# Antibody design against a Dothideomycetes BHLH domain-containing protein

Target sequence: MSPSPSDPPAERPRLTEAQKKENHIRSEQKRREAIREGFDRLANIVPGMYGQGRSEAVVLEATIKYMRNKILERQQIIAEAQAKGINTTGWELPKETVEACEAQLKRVQEEQLQQQQQQQQQQNSK

Starting antibody Fv, with its heavy and light chains each numbered sequentially: VH: QVQLKESGPGLVAPSQSLSITCTVSGLILAFSKLNWVRQPPGKGLEWLGMIEPDGSTDYNSTLKSRLSISKDNSKSQIFLKMNSLQTIDDARYYCVRTRVTDNALDYWGQGTLVTVSA VL: QAVVTQESALTTSPGETVTLTCRSSTGAVADGHFANWVQEKPDHLFTGLIGATSIRVPGVPARFSGSLIGDKAALTITGAQTEDEAIYFCALWYINHIVFGGGTKLTVL

In silico complex, binder last:
Amino acid sequence: MSPSPSDPPAERPRLTEAQKKENHIRSEQKRREAIREGFDRLANIVPGMYGQGRSEAVVLEATIKYMRNKILERQQIIAEAQAKGINTTGWELPKETVEACEAQLKRVQEEQLQQQQQQQQQQNSK
Amino acid sequence: QVQLKESGPGLVAPSQSLSITCTVSGLILAFSKLNWVRQPPGKGLEWLGMIEPDGSTDYNSTLKSRLSISKDNSKSQIFLKMNSLQTIDDARYYCVRTRVTDNALDYWGQGTLVTVSA
Amino acid sequence: QAVVTQESALTTSPGETVTLTCRSSTGAVADGHFANWVQEKPDHLFTGLIGATSIRVPGVPARFSGSLIGDKAALTITGAQTEDEAIYFCALWYINHIVFGGGTKLTVL
Repeated sequence: MSPSPSDPPAERPRLTEAQKKENHIRSEQKRREAIREGFDRLANIVPGMYGQGRSEAVVLEATIKYMRNKILERQQIIAEAQAKGINTTGWELPKETVEACEAQLKRVQEEQLQQQQQQQQQQNSK
Repeated sequence: QVQLKESGPGLVAPSQSLSITCTVSGLILAFSKLNWVRQPPGKGLEWLGMIEPDGSTDYNSTLKSRLSISKDNSKSQIFLKMNSLQTIDDARYYCVRTRVTDNALDYWGQGTLVTVSA
Repeated sequence: QAVVTQESALTTSPGETVTLTCRSSTGAVADGHFANWVQEKPDHLFTGLIGATSIRVPGVPARFSGSLIGDKAALTITGAQTEDEAIYFCALWYINHIVFGGGTKLTVL
């Protein structure tokens, strides 16, 4: 008389409701600590952000700008080297990374132009 | 070869506006972080503001109400506008590149002299 | 409101080592200020030397080095040359703003 292979084990230890709640609280505290440590590390690397780790939105926005600017600077270096006839094989970032960066810049530029046109229409309607 | 060239009016009447253009060659302006800096005669350097590749700007807080920085990537030009000029604004005005890798102010234009005449 | 302070003038001789300093009114200069050094020669010829405290701009001679010494940023010229006679500005970043020092006139005799 053996249970079928699909039957769950009848006598597995189960966590109490208090143990489940305690494990959840500990897991959430570890998650929050990891996130805070991540922002502290970013703030220590990103120019102008040191000591700002508690301002998460500010650090994140600065990090995004910094990453885009680093990608663009590399593209500039590659273009300058190619104009001088230097072999740039192996210098390239993944194509998807560059395309995502350029798409983000295009969106920011379009948003600024749209805001400019809306402000001009408001002034003209007065 | 990287070249930054400022072009401005030379003389400006008091209370009028200043407009200066910096023409950029040898760099892709759309990828570049640029600053405006001035040097009054016989004095040190004063940072006015910067413009990022994404078009966002930051300004010297004491001058912010009078300054506007913009660019046109298709013409490879950045622009400085300053309102309500007085004789204290006499200076040579420079455009300057910030390198993202190390924040170096590495490339400087020759500057354009602006005199506010009474 | 930050004030950046440099020596007004220094004199050295060819082959000597000279150190210029850069102090912040807000406290110790740290790597987060990304200390810059810029050289001005006649007539209004500006050249960037150092960014991020110690990183030399490509093409700048190896005799120029940047560091933090105590609470200050420092530019050290090891084996000064007569062509190093110039005015040297430091610049410190305060988050996204830049403040220049008053400049140090270096004379090489």

All structures and binding outcomes here are predictions from modelled interfaces, not measurements.

1. The first variant was light I95R, in CDR-L3, where the isoleucine only grazed target G48. Computed binding went up, and the variant became the running best. The arginine packed against target Q52, so its longer, polar side chain probably reached a part of this target loop that isoleucine could not.

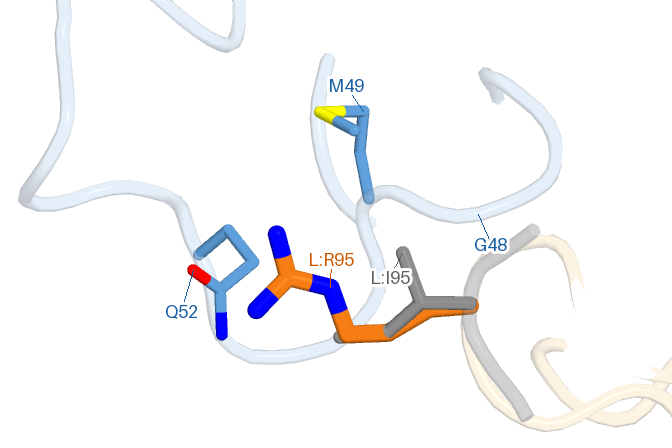
Light I95R near target G48, M49 and Q52, with the old side chain gray, the new one orange and target residues blue. The close-ups each come from a single predicted structure, whose polar contacts are dashed; the text counts only contacts that most of the models share.

2. Heavy G55I in CDR-H2 was paired with light N96G in CDR-L3. The glycine had brushed target Q112, and the asparagine target P47 and G48. The variant ranked better, and both mutations were kept. Heavy I55 lay against target Q109, Q112 and L113, while light G96 made no lasting contact. Added packing on that helix is a plausible reason, though the two effects were not separated.

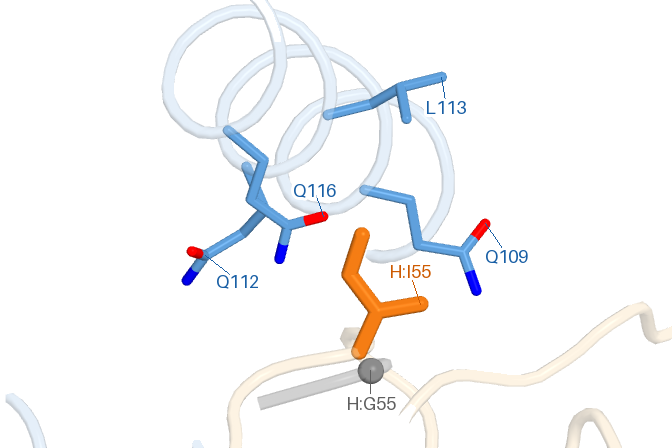
Heavy G55I beside target Q109, Q112, L113 and Q116.

3. Next came heavy F31Y in CDR-H1 and heavy T101D in CDR-H3. F31 had rested on target L72 and Q75, and T101 had hydrogen-bonded to target E73 through both backbone and side chain. Computed binding hardly moved, and the running best stayed. Heavy Y31 kept the packing and added a hydrogen bond to target E102. Heavy D101 formed a salt bridge with target K70 but held E73 only by its backbone, so gains and losses may have cancelled.

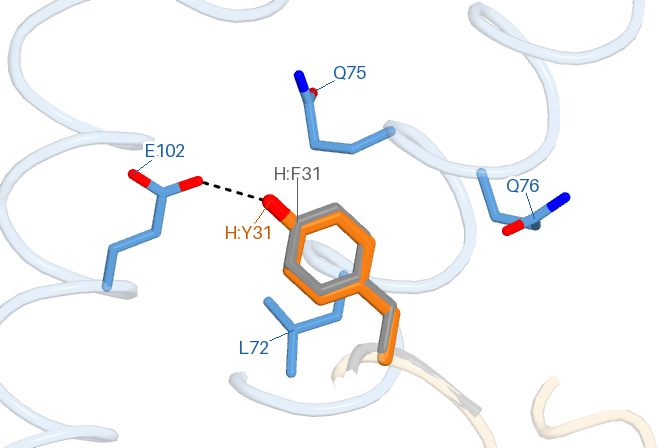
Heavy F31Y with target L72, Q75, Q76 and E102.

4. Heavy S56F replaced a CDR-H2 serine that hydrogen-bonded to target K65. The variant was less likely to bind, by the model, and was dropped. The ring made only glancing contact with target K65 and Q112. Phenylalanine has no hydroxyl, and it apparently found too little packing to repay the lost bond.

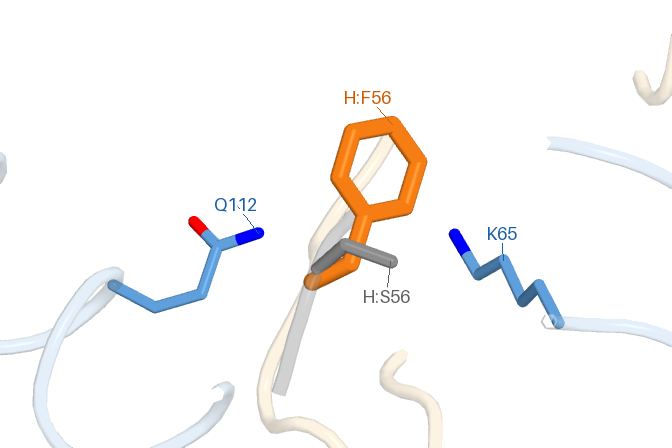
Heavy S56F near target K65 and Q112.

5. Heavy L27F and heavy P53L were tried together. L27, in CDR-H1, had lightly touched target Q76 and E80; P53, in CDR-H2, had packed on target N69 and L72, its backbone bonding to Q109. The pair ranked far worse and was discarded. F27 packed on target Q76, while L53 kept L72 and Q109 but traded N69 for L105. Heavy E52 lost its bond to target N69, and heavy I28 its packing on Q76. New contacts elsewhere, including a salt bridge from heavy R97 to target E80, did not compensate. Losing proline's rigidity may have unsettled CDR-H2, but either mutation could be responsible.

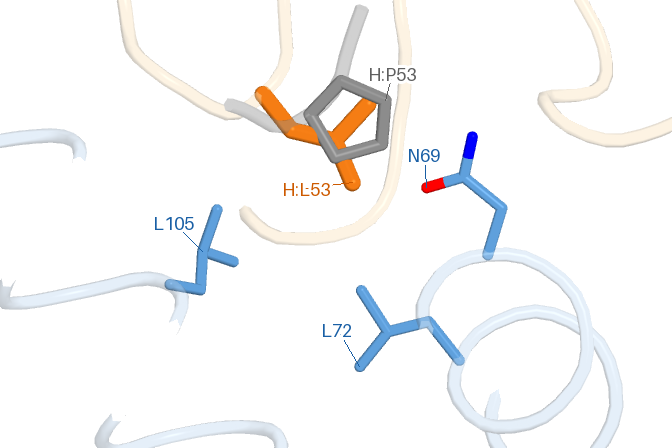
Heavy P53L among target N69, L72 and L105.

6. This variant combined heavy T101S with light Y94F in CDR-L3. The threonine had hydrogen-bonded to target E73, and the tyrosine had skimmed target G48. Computed binding rose, making this the running best. Serine retained a hydroxyl and the same bonds to E73, and light F94 still only skimmed G48. Light F34 gained packing on target I45, which hints at a small shift in fit, but the mutated residues' own contacts do not explain the gain.

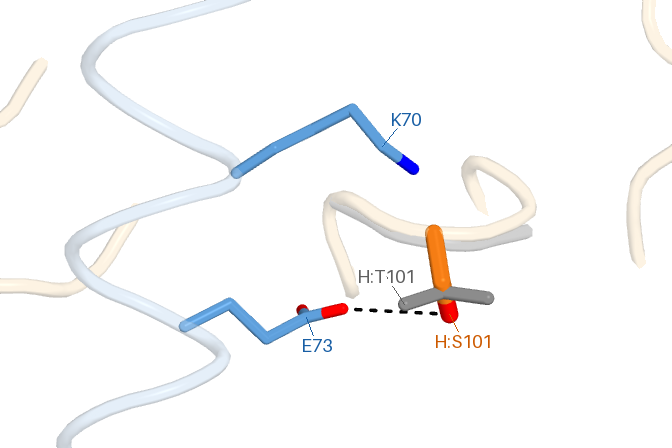
Heavy T101S beside target K70 and E73.

7. Heavy S56F was combined with light F34H in CDR-L1. The serine had bonded to target K65, and light F34 had packed on target I45, V46 and P47. The variant ranked worse and was set aside. Light H34 stayed on P47 and hydrogen-bonded to the I45 backbone. Heavy F56 again made only faint contacts, and light R95 came off target M49. Given variant 4, S56F was the likelier cause.

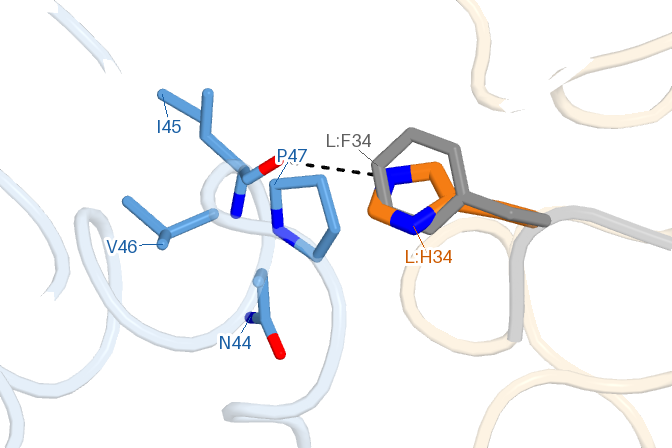
Light F34H with target N44, I45, V46 and P47.

8. Heavy G26N came with heavy D54Y. G26, in CDR-H1, had grazed target Q76 and E80, while D54, in CDR-H2, had formed salt bridges with target K65 and R68 and packed on V108. Computed binding fell steeply, and neither mutation was kept. The model could not place the antibody reliably. Removing a negative charge from beside these basic residues is a likely cause, although G26N may have contributed.

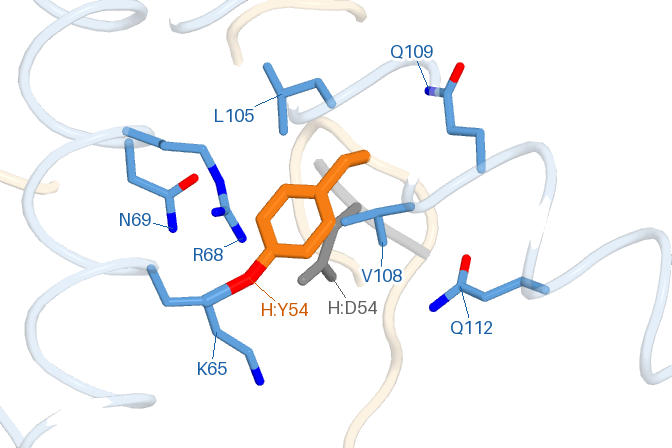
Heavy D54Y with target K65, R68, N69, L105, V108, Q109 and Q112.

9. Heavy I55G and light F94Y restored two starting residues. The isoleucine had packed on target Q112 and L113, and the phenylalanine had brushed target G48. By the model, this variant was less likely to bind, so the running best stood. Heavy G55 barely reached Q112, and light Y94 still brushed G48. Heavy D54 gained a backbone bond to target Q112, but heavy P53 lost its bond to Q109 and light R95 its packing on M49. Having a side chain at heavy 55 may help seat CDR-H2, though its effect was not isolated.

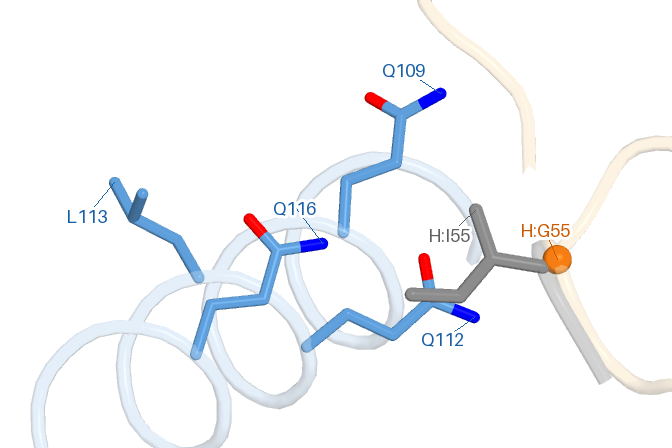
Heavy I55G near target Q109, Q112, L113 and Q116.

10. Heavy S56F was tested alone on the running best from variant 6, where the serine still bonded to target K65. It ranked far worse and was not kept. This time the ring packed on target Q112 and heavy E52 formed a salt bridge with K65, while light R95 lost M49. The repeated decline suggests that a small hydrogen-bonding residue suits this polar spot better than a bulky ring.

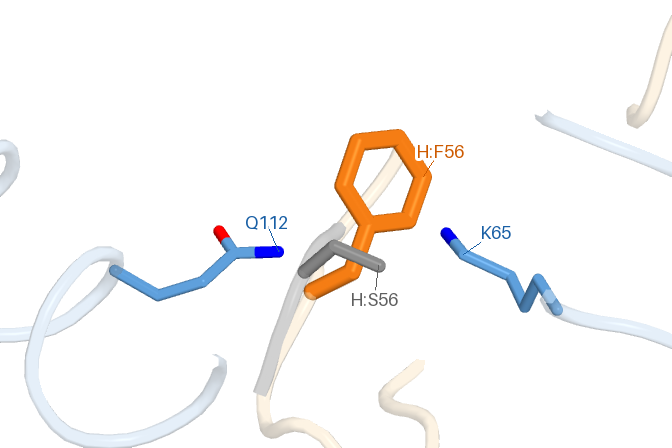
Heavy S56F alongside target K65 and Q112.

11. Heavy D54G and heavy I55K changed adjacent residues, the first having salt-bridged to target K65 and R68, the second having packed on target Q112 and L113. Computed binding dropped sharply, leaving the running best in place. No dependable pose emerged. Removing an acid and adding a base plausibly left CDR-H2 poorly matched to a positively charged patch.

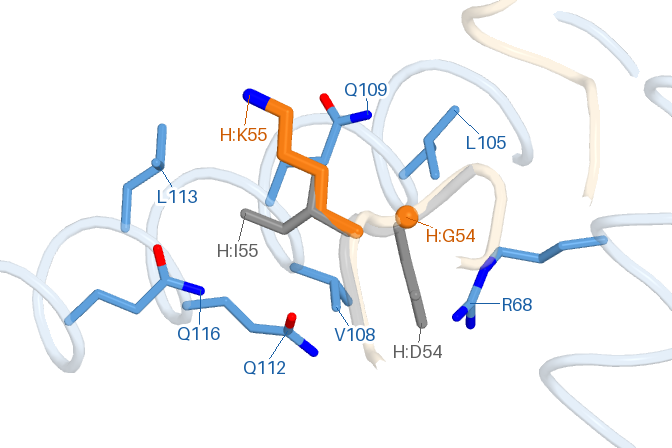
Heavy D54G and I55K laid onto the earlier design's pose, with target R68, L105, V108, Q109, Q112, L113 and Q116.

12. Heavy P53S was paired with heavy S56Q. The proline had contacted target N69, L72 and Q109, and the serine had bonded to target K65. The variant was far less likely to bind, by the model, and was abandoned. Its position on the target was too uncertain to read contacts from. As in variant 5, losing proline may have loosened the loop, but the longer residue at heavy 56 could also have mattered.

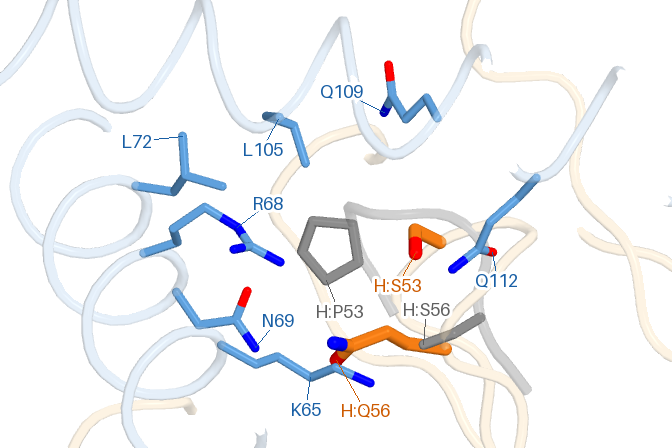
Heavy P53S and S56Q laid onto the earlier design's pose, with target K65, R68, N69, L72, L105, Q109 and Q112.

13. Heavy D54Q was joined by heavy V100H in CDR-H3. The aspartate had paired with target K65 and R68; the valine had nestled against target Y66, N69, K70 and E73. The variant ranked much worse and was dropped. Neutral Q54 packed on target K65 and V108 without salt bridges, and H100 kept only N69 and E73. Heavy E52 gained a salt bridge to K65, but heavy I55 and S56 lost their contacts. Both the missing charge and a poorer fit at heavy 100 may have counted.

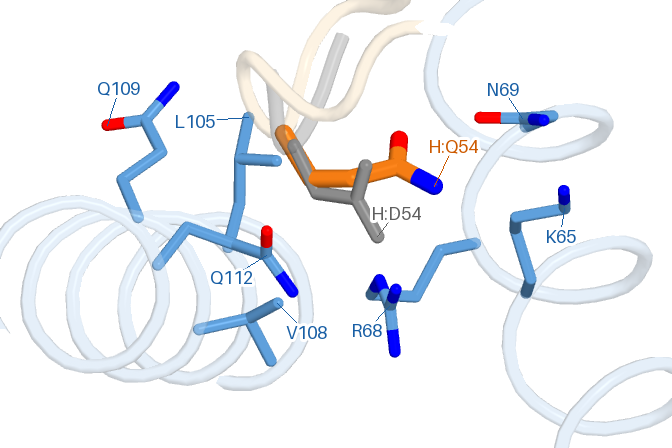
Heavy D54Q among target K65, R68, N69, L105, V108, Q109 and Q112.

14. Light F34H was tried by itself, replacing the ring that lay on target I45, V46 and P47. Computed binding was essentially unchanged, and the running best stayed. Histidine kept P47 and bonded to the I45 backbone, apparently an even trade for the lost packing. This supports S56F as the source of the decline in variant 7.

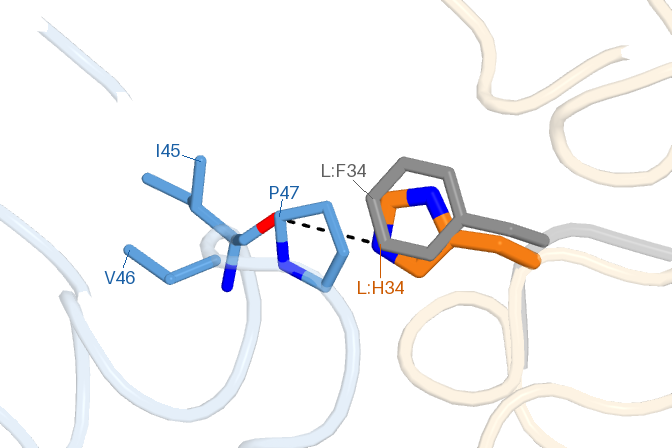
Light F34H beside target I45, V46 and P47.

15. Heavy I55Q replaced the isoleucine resting on target Q112 and L113. It ranked about level with the running best and was not adopted. Glutamine only grazed target Q109, so hydrophobic packing here seems dispensable. Any advantage over glycine might instead come from how a side chain restricts the loop's shape.

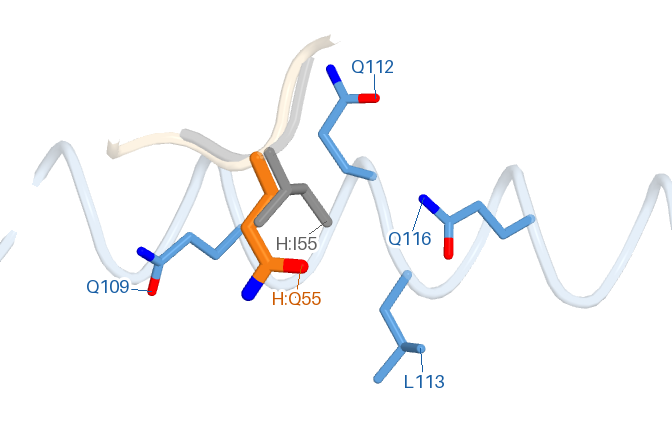
Heavy I55Q near target Q109, Q112, L113 and Q116.

16. Heavy F31P accompanied heavy S101E. The phenylalanine had covered target L72, Q75 and Q76, and the serine had hydrogen-bonded to target E73. Computed binding went down greatly, and both mutations were discarded. The model found no convincing placement. Proline removes the aromatic surface and could distort CDR-H1. Glutamate might be repelled by E73, although the variant with aspartate there had held level.

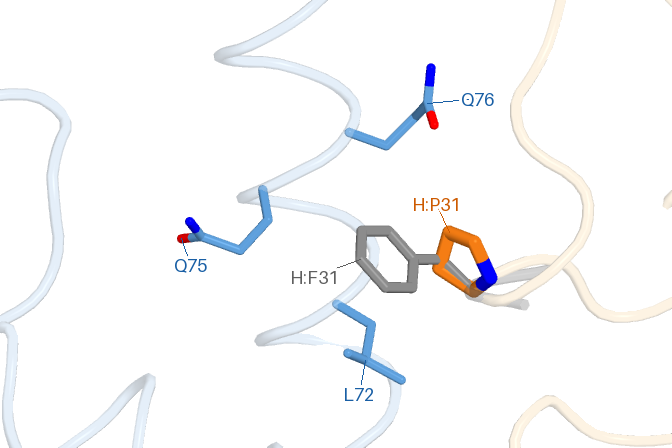
Heavy F31P laid onto the earlier design's pose, with target L72, Q75 and Q76.

17. Heavy N103S in CDR-H3 was combined with light F34H. The asparagine had packed on target P47, and the phenylalanine on target I45, V46 and P47. The variant was more likely to bind, by the model, and became the running best. Heavy S103 withdrew almost entirely from P47, while light H34 packed on it and bonded to the I45 backbone. Light G32 gained backbone hydrogen bonds with target N44 and G48. Since F34H alone had been neutral, the gain probably required N103S, alone or in combination; the smaller residue may have let CDR-L1 settle closer.

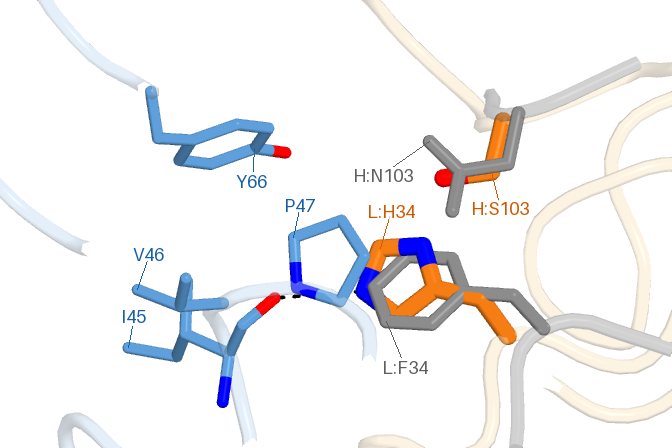
Light F34H and heavy N103S with target I45, V46, P47 and Y66.

Variant 17 was the best overall, carrying heavy G55I, T101S and N103S and light F34H, Y94F, I95R and N96G. It ranked far better than the start, with moderate confidence in its predicted interface.

Final sequences: VH: QVQLKESGPGLVAPSQSLSITCTVSGLILAFSKLNWVRQPPGKGLEWLGMIEPDISTDYNSTLKSRLSISKDNSKSQIFLKMNSLQTIDDARYYCVRTRVSDSALDYWGQGTLVTVSA VL: QAVVTQESALTTSPGETVTLTCRSSTGAVADGHHANWVQEKPDHLFTGLIGATSIRVPGVPARFSGSLIGDKAALTITGAQTEDEAIYFCALWFRGHIVFGGGTKLTVL

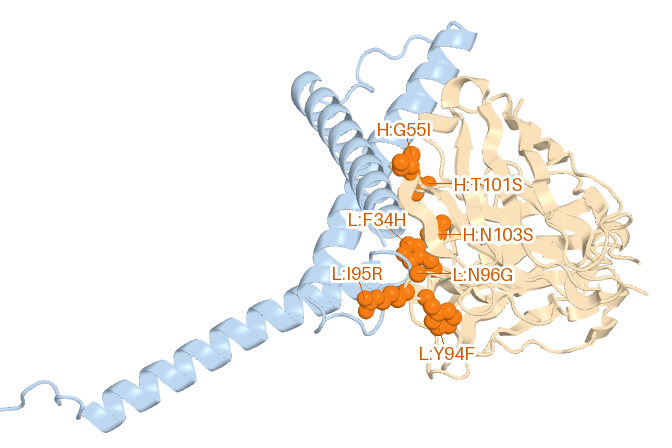
The whole final complex, with the target pale blue, the binder pale orange and side chains that differ from the start as orange spheres.

On the heavy chain, the predictions favor an acidic D54 facing target K65 and R68, flanked by a rigid P53 on N69 and L72 and a small, hydrogen-bonding S56 at K65. Heavy 55 accepted isoleucine or glutamine. Along the target helix bearing K65 to Q76, they favor an aromatic residue at heavy 31, a compact valine at heavy 100 and a small hydroxyl-bearing residue at heavy 101 for E73.

Around target N44 to Q52, they favor a long, polar arginine at light 95 and a ring at light 34 against P47, with histidine best when paired with a small serine at heavy 103.

The clearest thing to avoid is phenylalanine at heavy 56. Every variant that replaced heavy P53 or D54 also ranked far worse, as did the one with heavy P31 and E101, though those warnings rest on paired mutations.